# Nanobody design against ZapA

The target was the cell division protein ZapA from Alphaproteobacteria: MKKKLPFSIIFKDTNIDFHFDLHNQTVDSSNVGKIASILINKVDKEIKKNSNISEGDLIQALALFIATRITISSFDDKKILNFFNDILEKAIENINSGKKTKIGNS

Starting nanobody, numbered sequentially along the chain: EVQLVESGGGLVQAGGSLRLFCAASGFDFDYASMAWLRQAPGKRREWVALINIVEQTVYADSVKDRFTISRDNAKNTVSLQMNSLKPEDTAIYFCARIGPDGSKLWGQGTQVTVSS

Backbone model:
């Protein structure tokens, strides 16, 4: 069963609407969207508060977070990492193919 | 059978405030980005504000810090709070639905007239 999650992000006055391709073994697609929304909004608020946060800082922080989640899991670390990498690549493709709506330059 | 019905327009003095409402039906409101557009006489329709599925917002430069878009997913409504109104804001305001599959739709619009 192929599942898709409608999602959106804003980048530089542009909104991108896309479908994220969920893994066929996804237990609850609403949890994926809910948690992703929380993470995105919390990180965006922190970036707005602190102009000294670089993209490099963010990528390292995200890698550290993912590593802790993988290590805590009861599954094989390499299997989970491969799963994550596959989903990440797919998510990037989904965003790149999304519908862009630019507001700032009408 | 998607329907978008705008309301709350009217005549207001410059410097005043107005709140527009959009009632939506016929689609999964929680999973659509929503927007307000406007069209002044003799001008092309322009984007005013957008609020996406995760409640992030973006505004046209001309309305930043004066207008606030919001959504109520429980009531399937989108609102536009308009403060510090200027005669240049005079237009028909349209509510629009946006989704990842493209298209389209906006309602009949509601007239906002700002007198100087």
């Amino acid at each position: 069963m192929k599942k898709k999650l409608p999602f959106s992000i804003i980048f530089k006055d542009t909104n991108i609407d896309f479908h994220f391709d969920l893994h066929n073994q996804t237990v609850d697609s609403s949890n994926v969207g809910k948690i992703a929304s929380i993470l995105i909004n919390k990180v965006d608020k922190e970036i707005k508060k602190n102009s000294n946060i670089s993209e490099g800082d963010l990528i390292q922080a995200l890698a550290l977070f993912i590593a802790t989640r993988i290590t805590i899991s009861s599954f094989d670390d390499k299997k989970i990492l491969n799963f994550f990498n596959d989903i990440l690549e797919k998510a990037i493709e989904n965003i790149n193919s999304g519908k862009k709506t630019k507001i700032g330059n009408s | 059978e998607v329907q978008l019905v705008e309301s709350g327009g009217g005549l207001v003095q410059a410097g005043g405030s107005l709140r527009l409402f959009c009632a939506a039906s016929g689609f999964d409101f929680d999973y659509a980005s929503m927007a307000w557009l406007r069209q002044a006489p003799g001008k092309r329709r322009e984007w005013v504000a957008l609020i996406n599925i995760v409640e992030q917002t973006v505004y046209a430069d001309s309305v930043k810090d004066r207008f606030t878009i919001s959504r109520d997913n429980a009531k399937n409504t989108v609102s536009l709070q308009m403060n510090s109104l200027k005669p240049e804001d005079t237009a028909i305001y349209f509510c629009a639905r946006i989704g990842p599959d493209g298209s389209k739709l906006w309602g009949q619009g509601t007239q906002v007239t700002v007198s100087s």

Every structure and binding outcome described here was computed, not measured.

Round 1. The starting nanobody, the first template, received N52L, V58R, P100G and G102A. In CDR2, N52 had hydrogen-bonded to target S8 and N15 and packed against S8 and I10, while V58 had touched target I10, D13 and I103. The two CDR3 residues had only grazed ZapA. The variant greatly underperformed in silico. It could not be placed reliably on the target; losing N52's hydrogen bonds may have contributed, but no mutation was isolated.

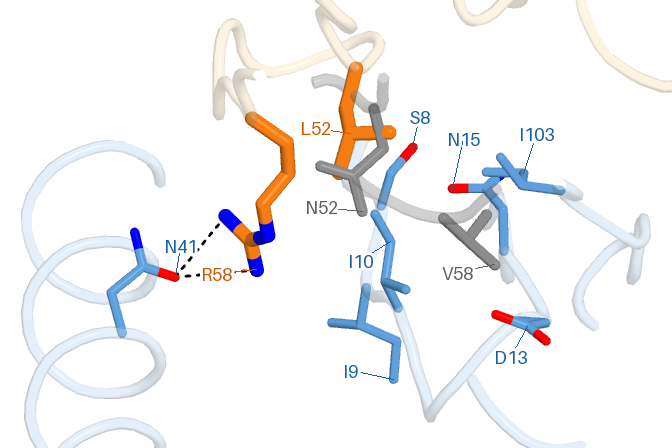
N52L and V58R near target S8, I10, D13, N15 and I103, with old side chains gray, new ones orange and target residues blue. Here and below, any dashes link polar atoms that lie close in one sampled model; only those that persist from model to model count as bonds in the text.

Round 2. S33A, I53L, G99R and P100V were combined. S33 in CDR1 had hydrogen-bonded to target N15 and D17. I53 in CDR2 had lain along target P6, F7 and S8, with a backbone hydrogen bond to S8, while G99 and P100 had made marginal contact. A much weaker binder was predicted. No dependable pose emerged, perhaps partly because alanine has no hydroxyl to offer.

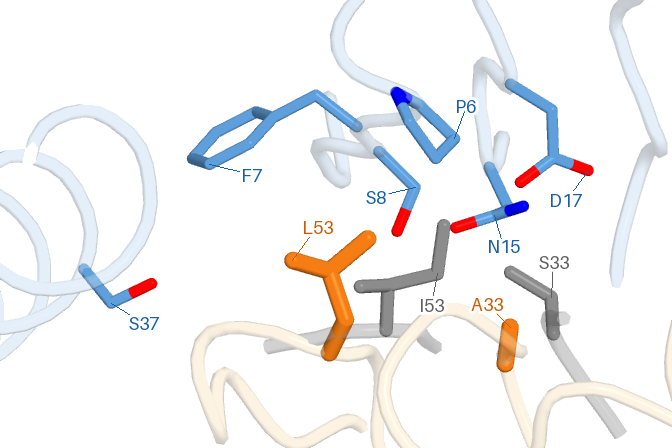
I53L and S33A beside target P6, F7, S8, N15 and D17.

Round 3. S33A was joined by V54A, E55D and V58A in CDR2. V54 had packed against target F7 and S37 and hydrogen-bonded through its backbone to N41. E55 had no lasting contact, and S33 and V58 sat as before. In silico, this design fell far below the template. Its placement was uncertain, plausibly because three contacting side chains were trimmed at once.

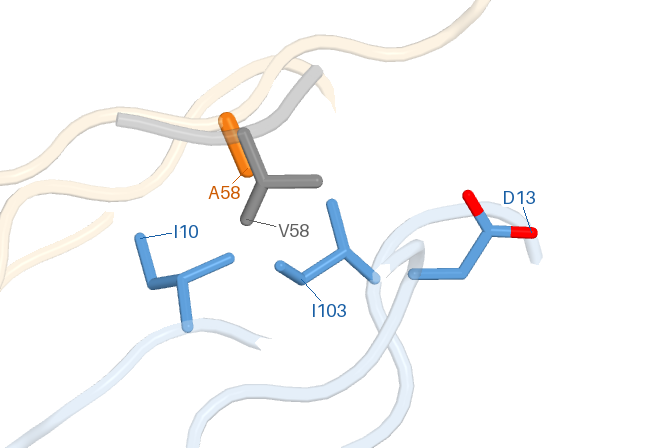
V58A with target I10, D13 and I103.

Round 4. Q56L changed a CDR2 glutamine that had packed on target I10 and hydrogen-bonded to both the I10 backbone and D44. The mutant was expected to be a far weaker binder and had no convincing pose. Leucine is similar in size but lacks the amide, suggesting that the polar link between the target's strand and helix mattered.

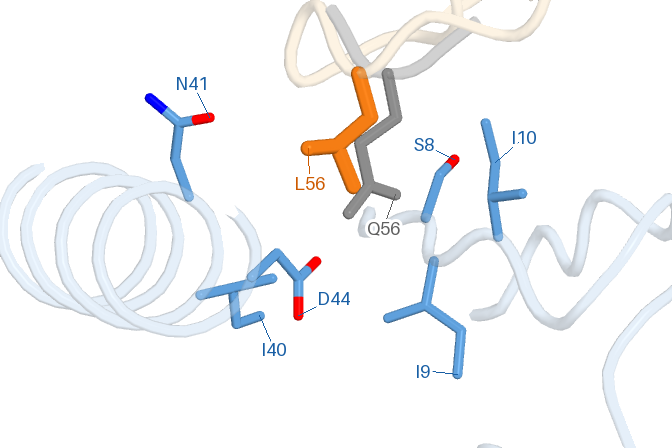
Q56L near target I10, N41 and D44.

Round 5. S33A alone removed the hydroxyl that had bonded to target N15 and D17. It underperformed the template in silico. The complex could not be modelled with confidence, so those bonds probably helped position the nanobody. The drop was smaller than in rounds 2 and 3, implying that other mutations had added to those losses.

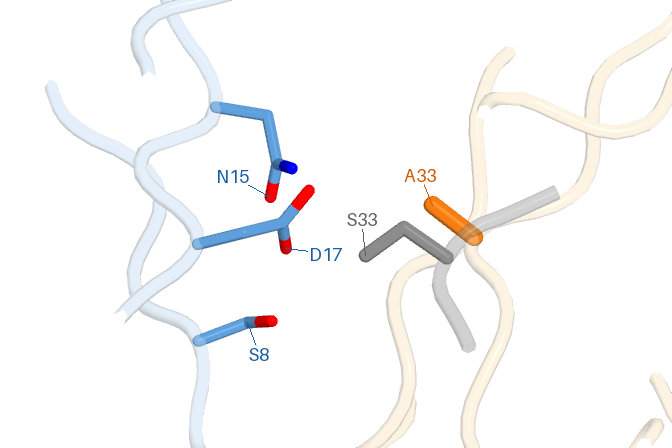
S33A facing target S8, N15 and D17.

Round 6. V54I enlarged the residue that had rested between F7 on a target strand and S37 on a target helix. The result was expected to be a stronger binder and became the template. Isoleucine kept both contacts and the backbone bond to N41, and also reached target I40. Its extra carbon probably filled spare hydrophobic space.

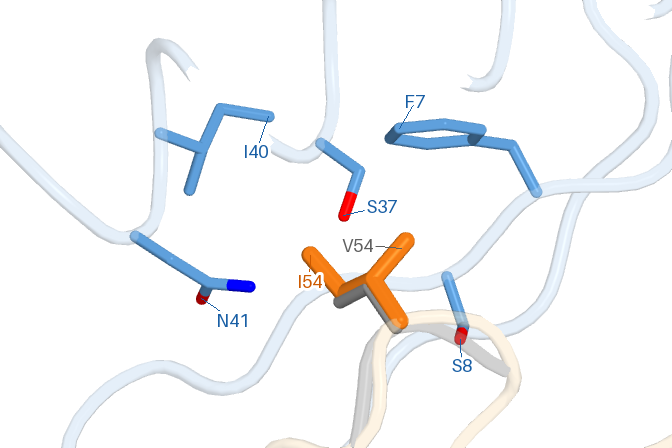
V54I among target F7, S37, I40 and N41.

Round 7. Y31S, L50Q, N52R and I54G were applied together. Y31 in CDR1 had touched target P6, and L50 in CDR2 had packed against target N15, T101 and I103. N52 had bonded to target S8 and N15, and I54 had covered F7, S37 and I40. Predicted binding was far weaker. No reliable pose was found; lost hydrophobic packing and a bulky arginine in asparagine's place were both possible causes.

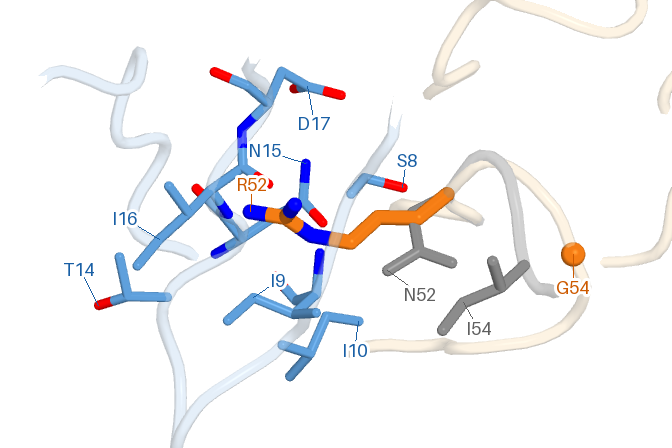
N52R and I54G, with the variant laid onto the earlier design's pose, near target S8, I10, N15 and D17.

Round 8. P100V replaced a CDR3 proline that, in the current template, lay against target D17, F18 and H19. Performance in silico was about the same, and the template was kept. Valine touched the same residues, so either compact nonpolar side chain seemed to suit this strand.

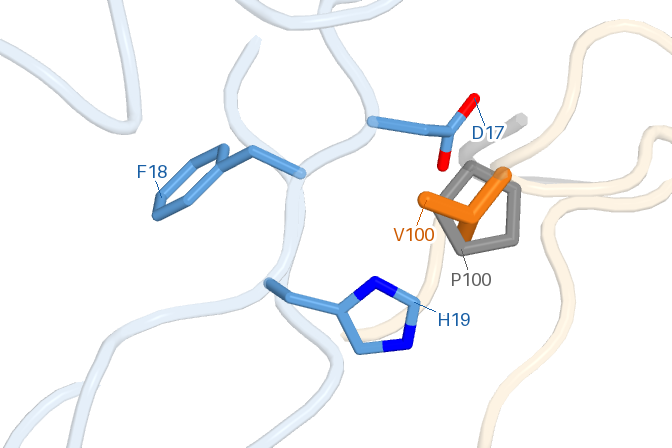
P100V against target D17, F18 and H19.

Round 9. Y31E put an acid in place of the ring that had packed on target P6. The mutant was expected to bind about as well as the template and was not adopted. Glutamate still touched P6, suggesting that this contact did not need an aromatic residue.

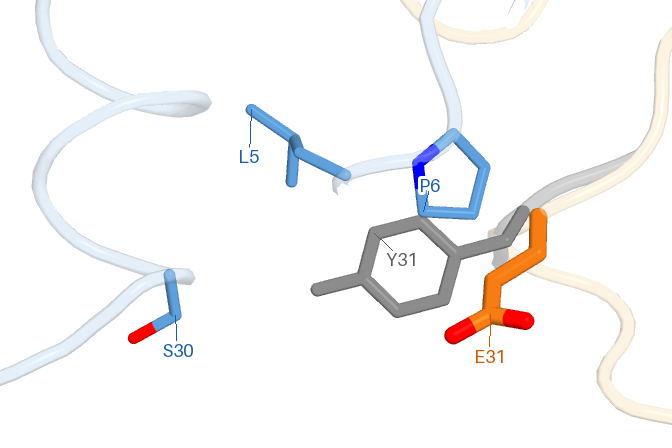
Y31E beside target L5 and P6.

Round 10. I53K introduced a charge where isoleucine had packed along target P6, F7 and S8. It underperformed by a wide margin in silico. Lysine kept the P6 and F7 contacts and the backbone bond but no longer packed against S8. A flexible, charged chain was probably a poor cover for this largely nonpolar stretch.

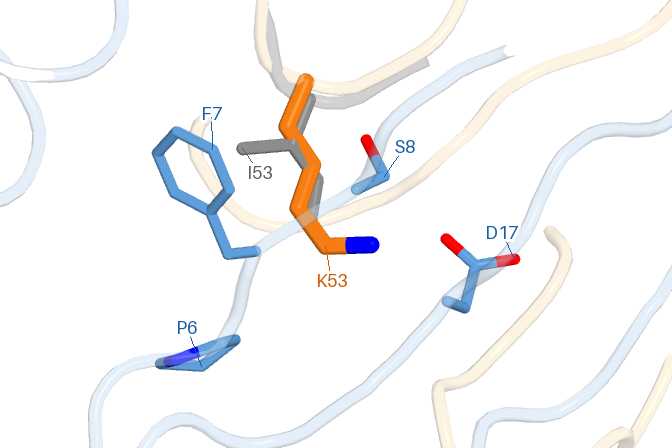
I53K along target P6, F7 and S8.

Round 11. Y59M altered a CDR2 tyrosine that had only brushed target I103 and G104. Expected binding was essentially unchanged, and the template stayed. Methionine skimmed I103 alone, consistent with a position at the fringe of the interface.

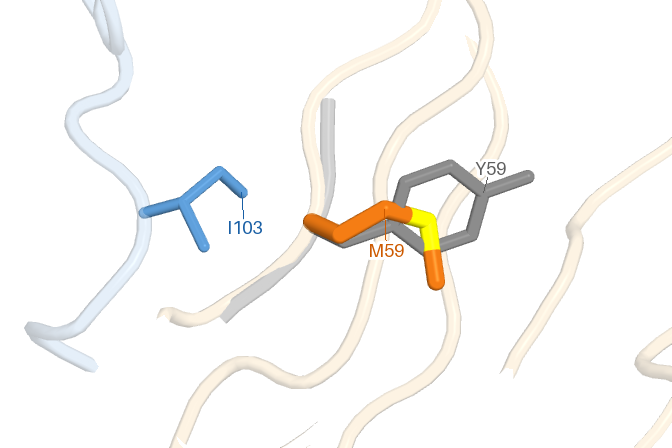
Y59M near target I103.

Round 12. V58K replaced the valine that had touched target I10, D13 and I103. This mutant was expected to be a weaker binder. Lysine retained D13 and I103 but lost I10, while framework residue W47 gained a hydrogen bond to the backbone of target K102. Neither that bond nor the nearby acid of D13 appeared to repay the lost hydrophobic contact.

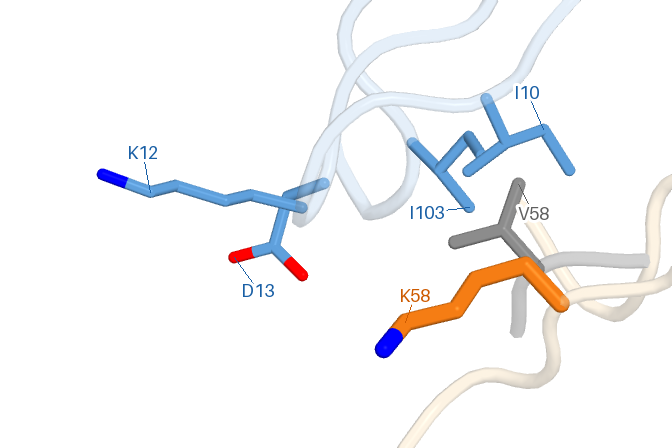
V58K near target I10, K12, D13 and I103.

Round 13. Y31E, A32V, V58L and P100V were combined. Y31 had touched target P6, V58 had touched I10, D13 and I103, and P100 had touched D17, F18 and H19; A32 in CDR1 had no lasting contact. The variant outperformed the template in silico and replaced it, carrying all four mutations forward. L58 kept valine's contacts and added target T14 and N15, while the other positions' contacts were unchanged. Since Y31E and P100V had each been neutral alone, leucine's wider reach was a plausible explanation, though an indirect effect of A32V or of the combination could not be excluded.

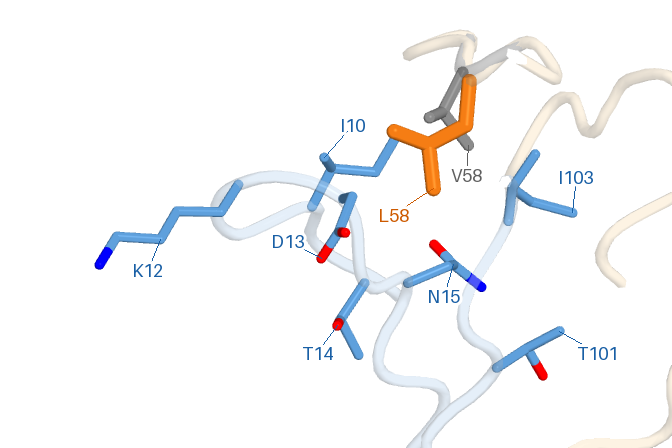
V58L among target I10, D13, T14, N15 and I103.

Round 14. L50F, I53L, I54G and G102V were made together. L50 had packed on target N15, T101 and I103, I53 on P6, F7 and S8, and I54 on F7, S37 and I40; G102 had grazed target K99. The expectation was a much weaker binder. G54 kept only its backbone bond, F50 traded target T101 for I10, L53 preserved its contacts, and V102 had no lasting ones. Elsewhere, S33 lost both hydrogen bonds, W47 exchanged target T101 for G104, and Q56 gained target I9. The missing side chain at 54 and a shifted fit may both have contributed.

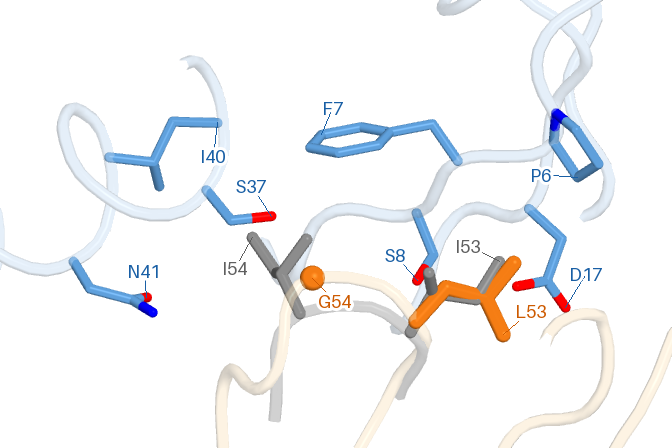
I53L and I54G near target P6, F7, S8, S37, I40 and N41.

Round 15. The mutations were E31K, S33T, E55G and G99K. E31 had touched target P6 and S33 had bonded to target N15 and D17, while E55 and G99 had no persistent contact. The design was level with the template in silico and was not adopted. K31 still touched P6, T33 bonded only to D17, and G55 stayed clear; the nanobody's K99 just brushed the target's K99. Threonine's hydroxyl may have preserved enough of serine's role, although opposing effects could have cancelled.

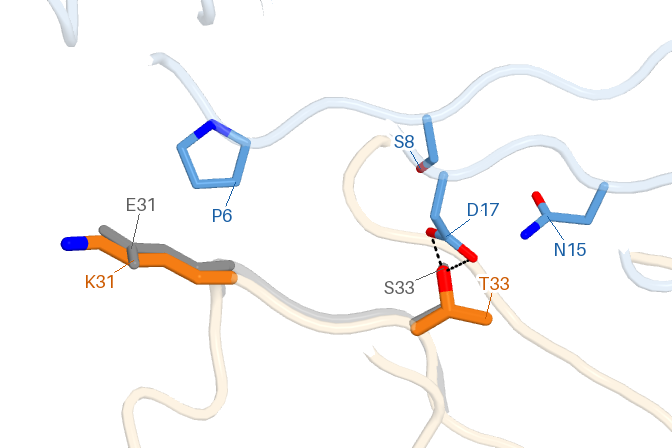
S33T and E31K near target P6, N15 and D17.

Round 16. Q56V changed the glutamine that had bonded to target D44 and the I10 backbone. The mutant underperformed severely in silico. Valine still packed on I10 but made neither bond, and the bonds from N52 to target S8 and from the I54 backbone to target N41 also disappeared. Together with Q56L, this suggested that the amide held much of CDR2 in place.

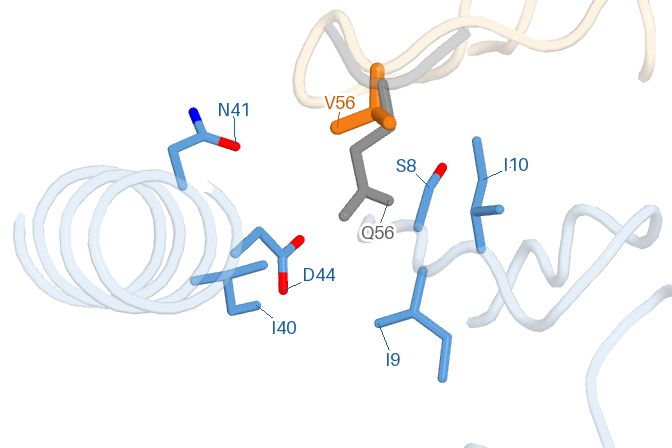
Q56V near target S8, I10, N41 and D44.

The best design came from round 13 and carried Y31E, A32V, V54I, V58L and P100V. It was expected to be a far stronger binder than the starting nanobody, with moderate confidence in the modelled interface.

Final sequence: EVQLVESGGGLVQAGGSLRLFCAASGFDFDEVSMAWLRQAPGKRREWVALINIIEQTLYADSVKDRFTISRDNAKNTVSLQMNSLKPEDTAIYFCARIGVDGSKLWGQGTQVTVSS

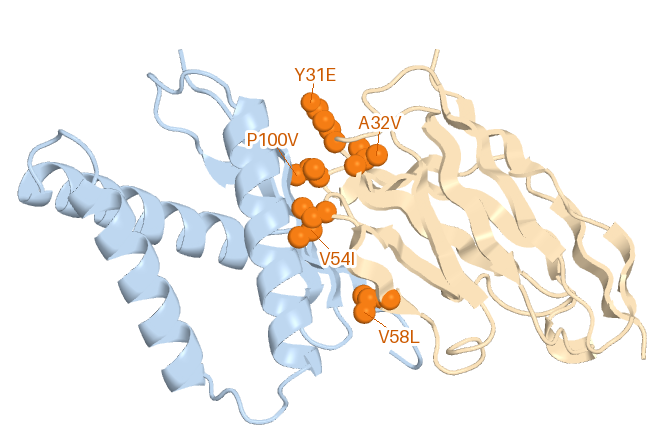
The final complex, with ZapA pale blue, the nanobody pale orange and side chains that differ from the start as orange spheres.

The predictions favored a binder whose CDR2 lay along the target's P6 to I10 strand, secured by polar side chains. These were Q56, bonding to target D44 and the I10 backbone, and a hydroxyl at position 33, reaching target D17. N52 also bonded to target S8 and N15, though it was never mutated alone. Around these, the models favored aliphatic residues: I53 over target P6 to S8, I54 against target F7, S37 and I40, and probably L58 between target I10 and I103. Nanobody W47 and L50 covered target T101 and I103, but their individual importance was untested.

Nanobody positions 31, 59 and 100 tolerated some substitution, and its K104 remained near the like-charged target K99, a possible repulsion that went unexamined. The predictions argued against nonpolar replacements for Q56, alanine at 33, and lysine at 53 or 58. Shrinking position 54 also looked unfavorable, although that was only tried alongside other mutations.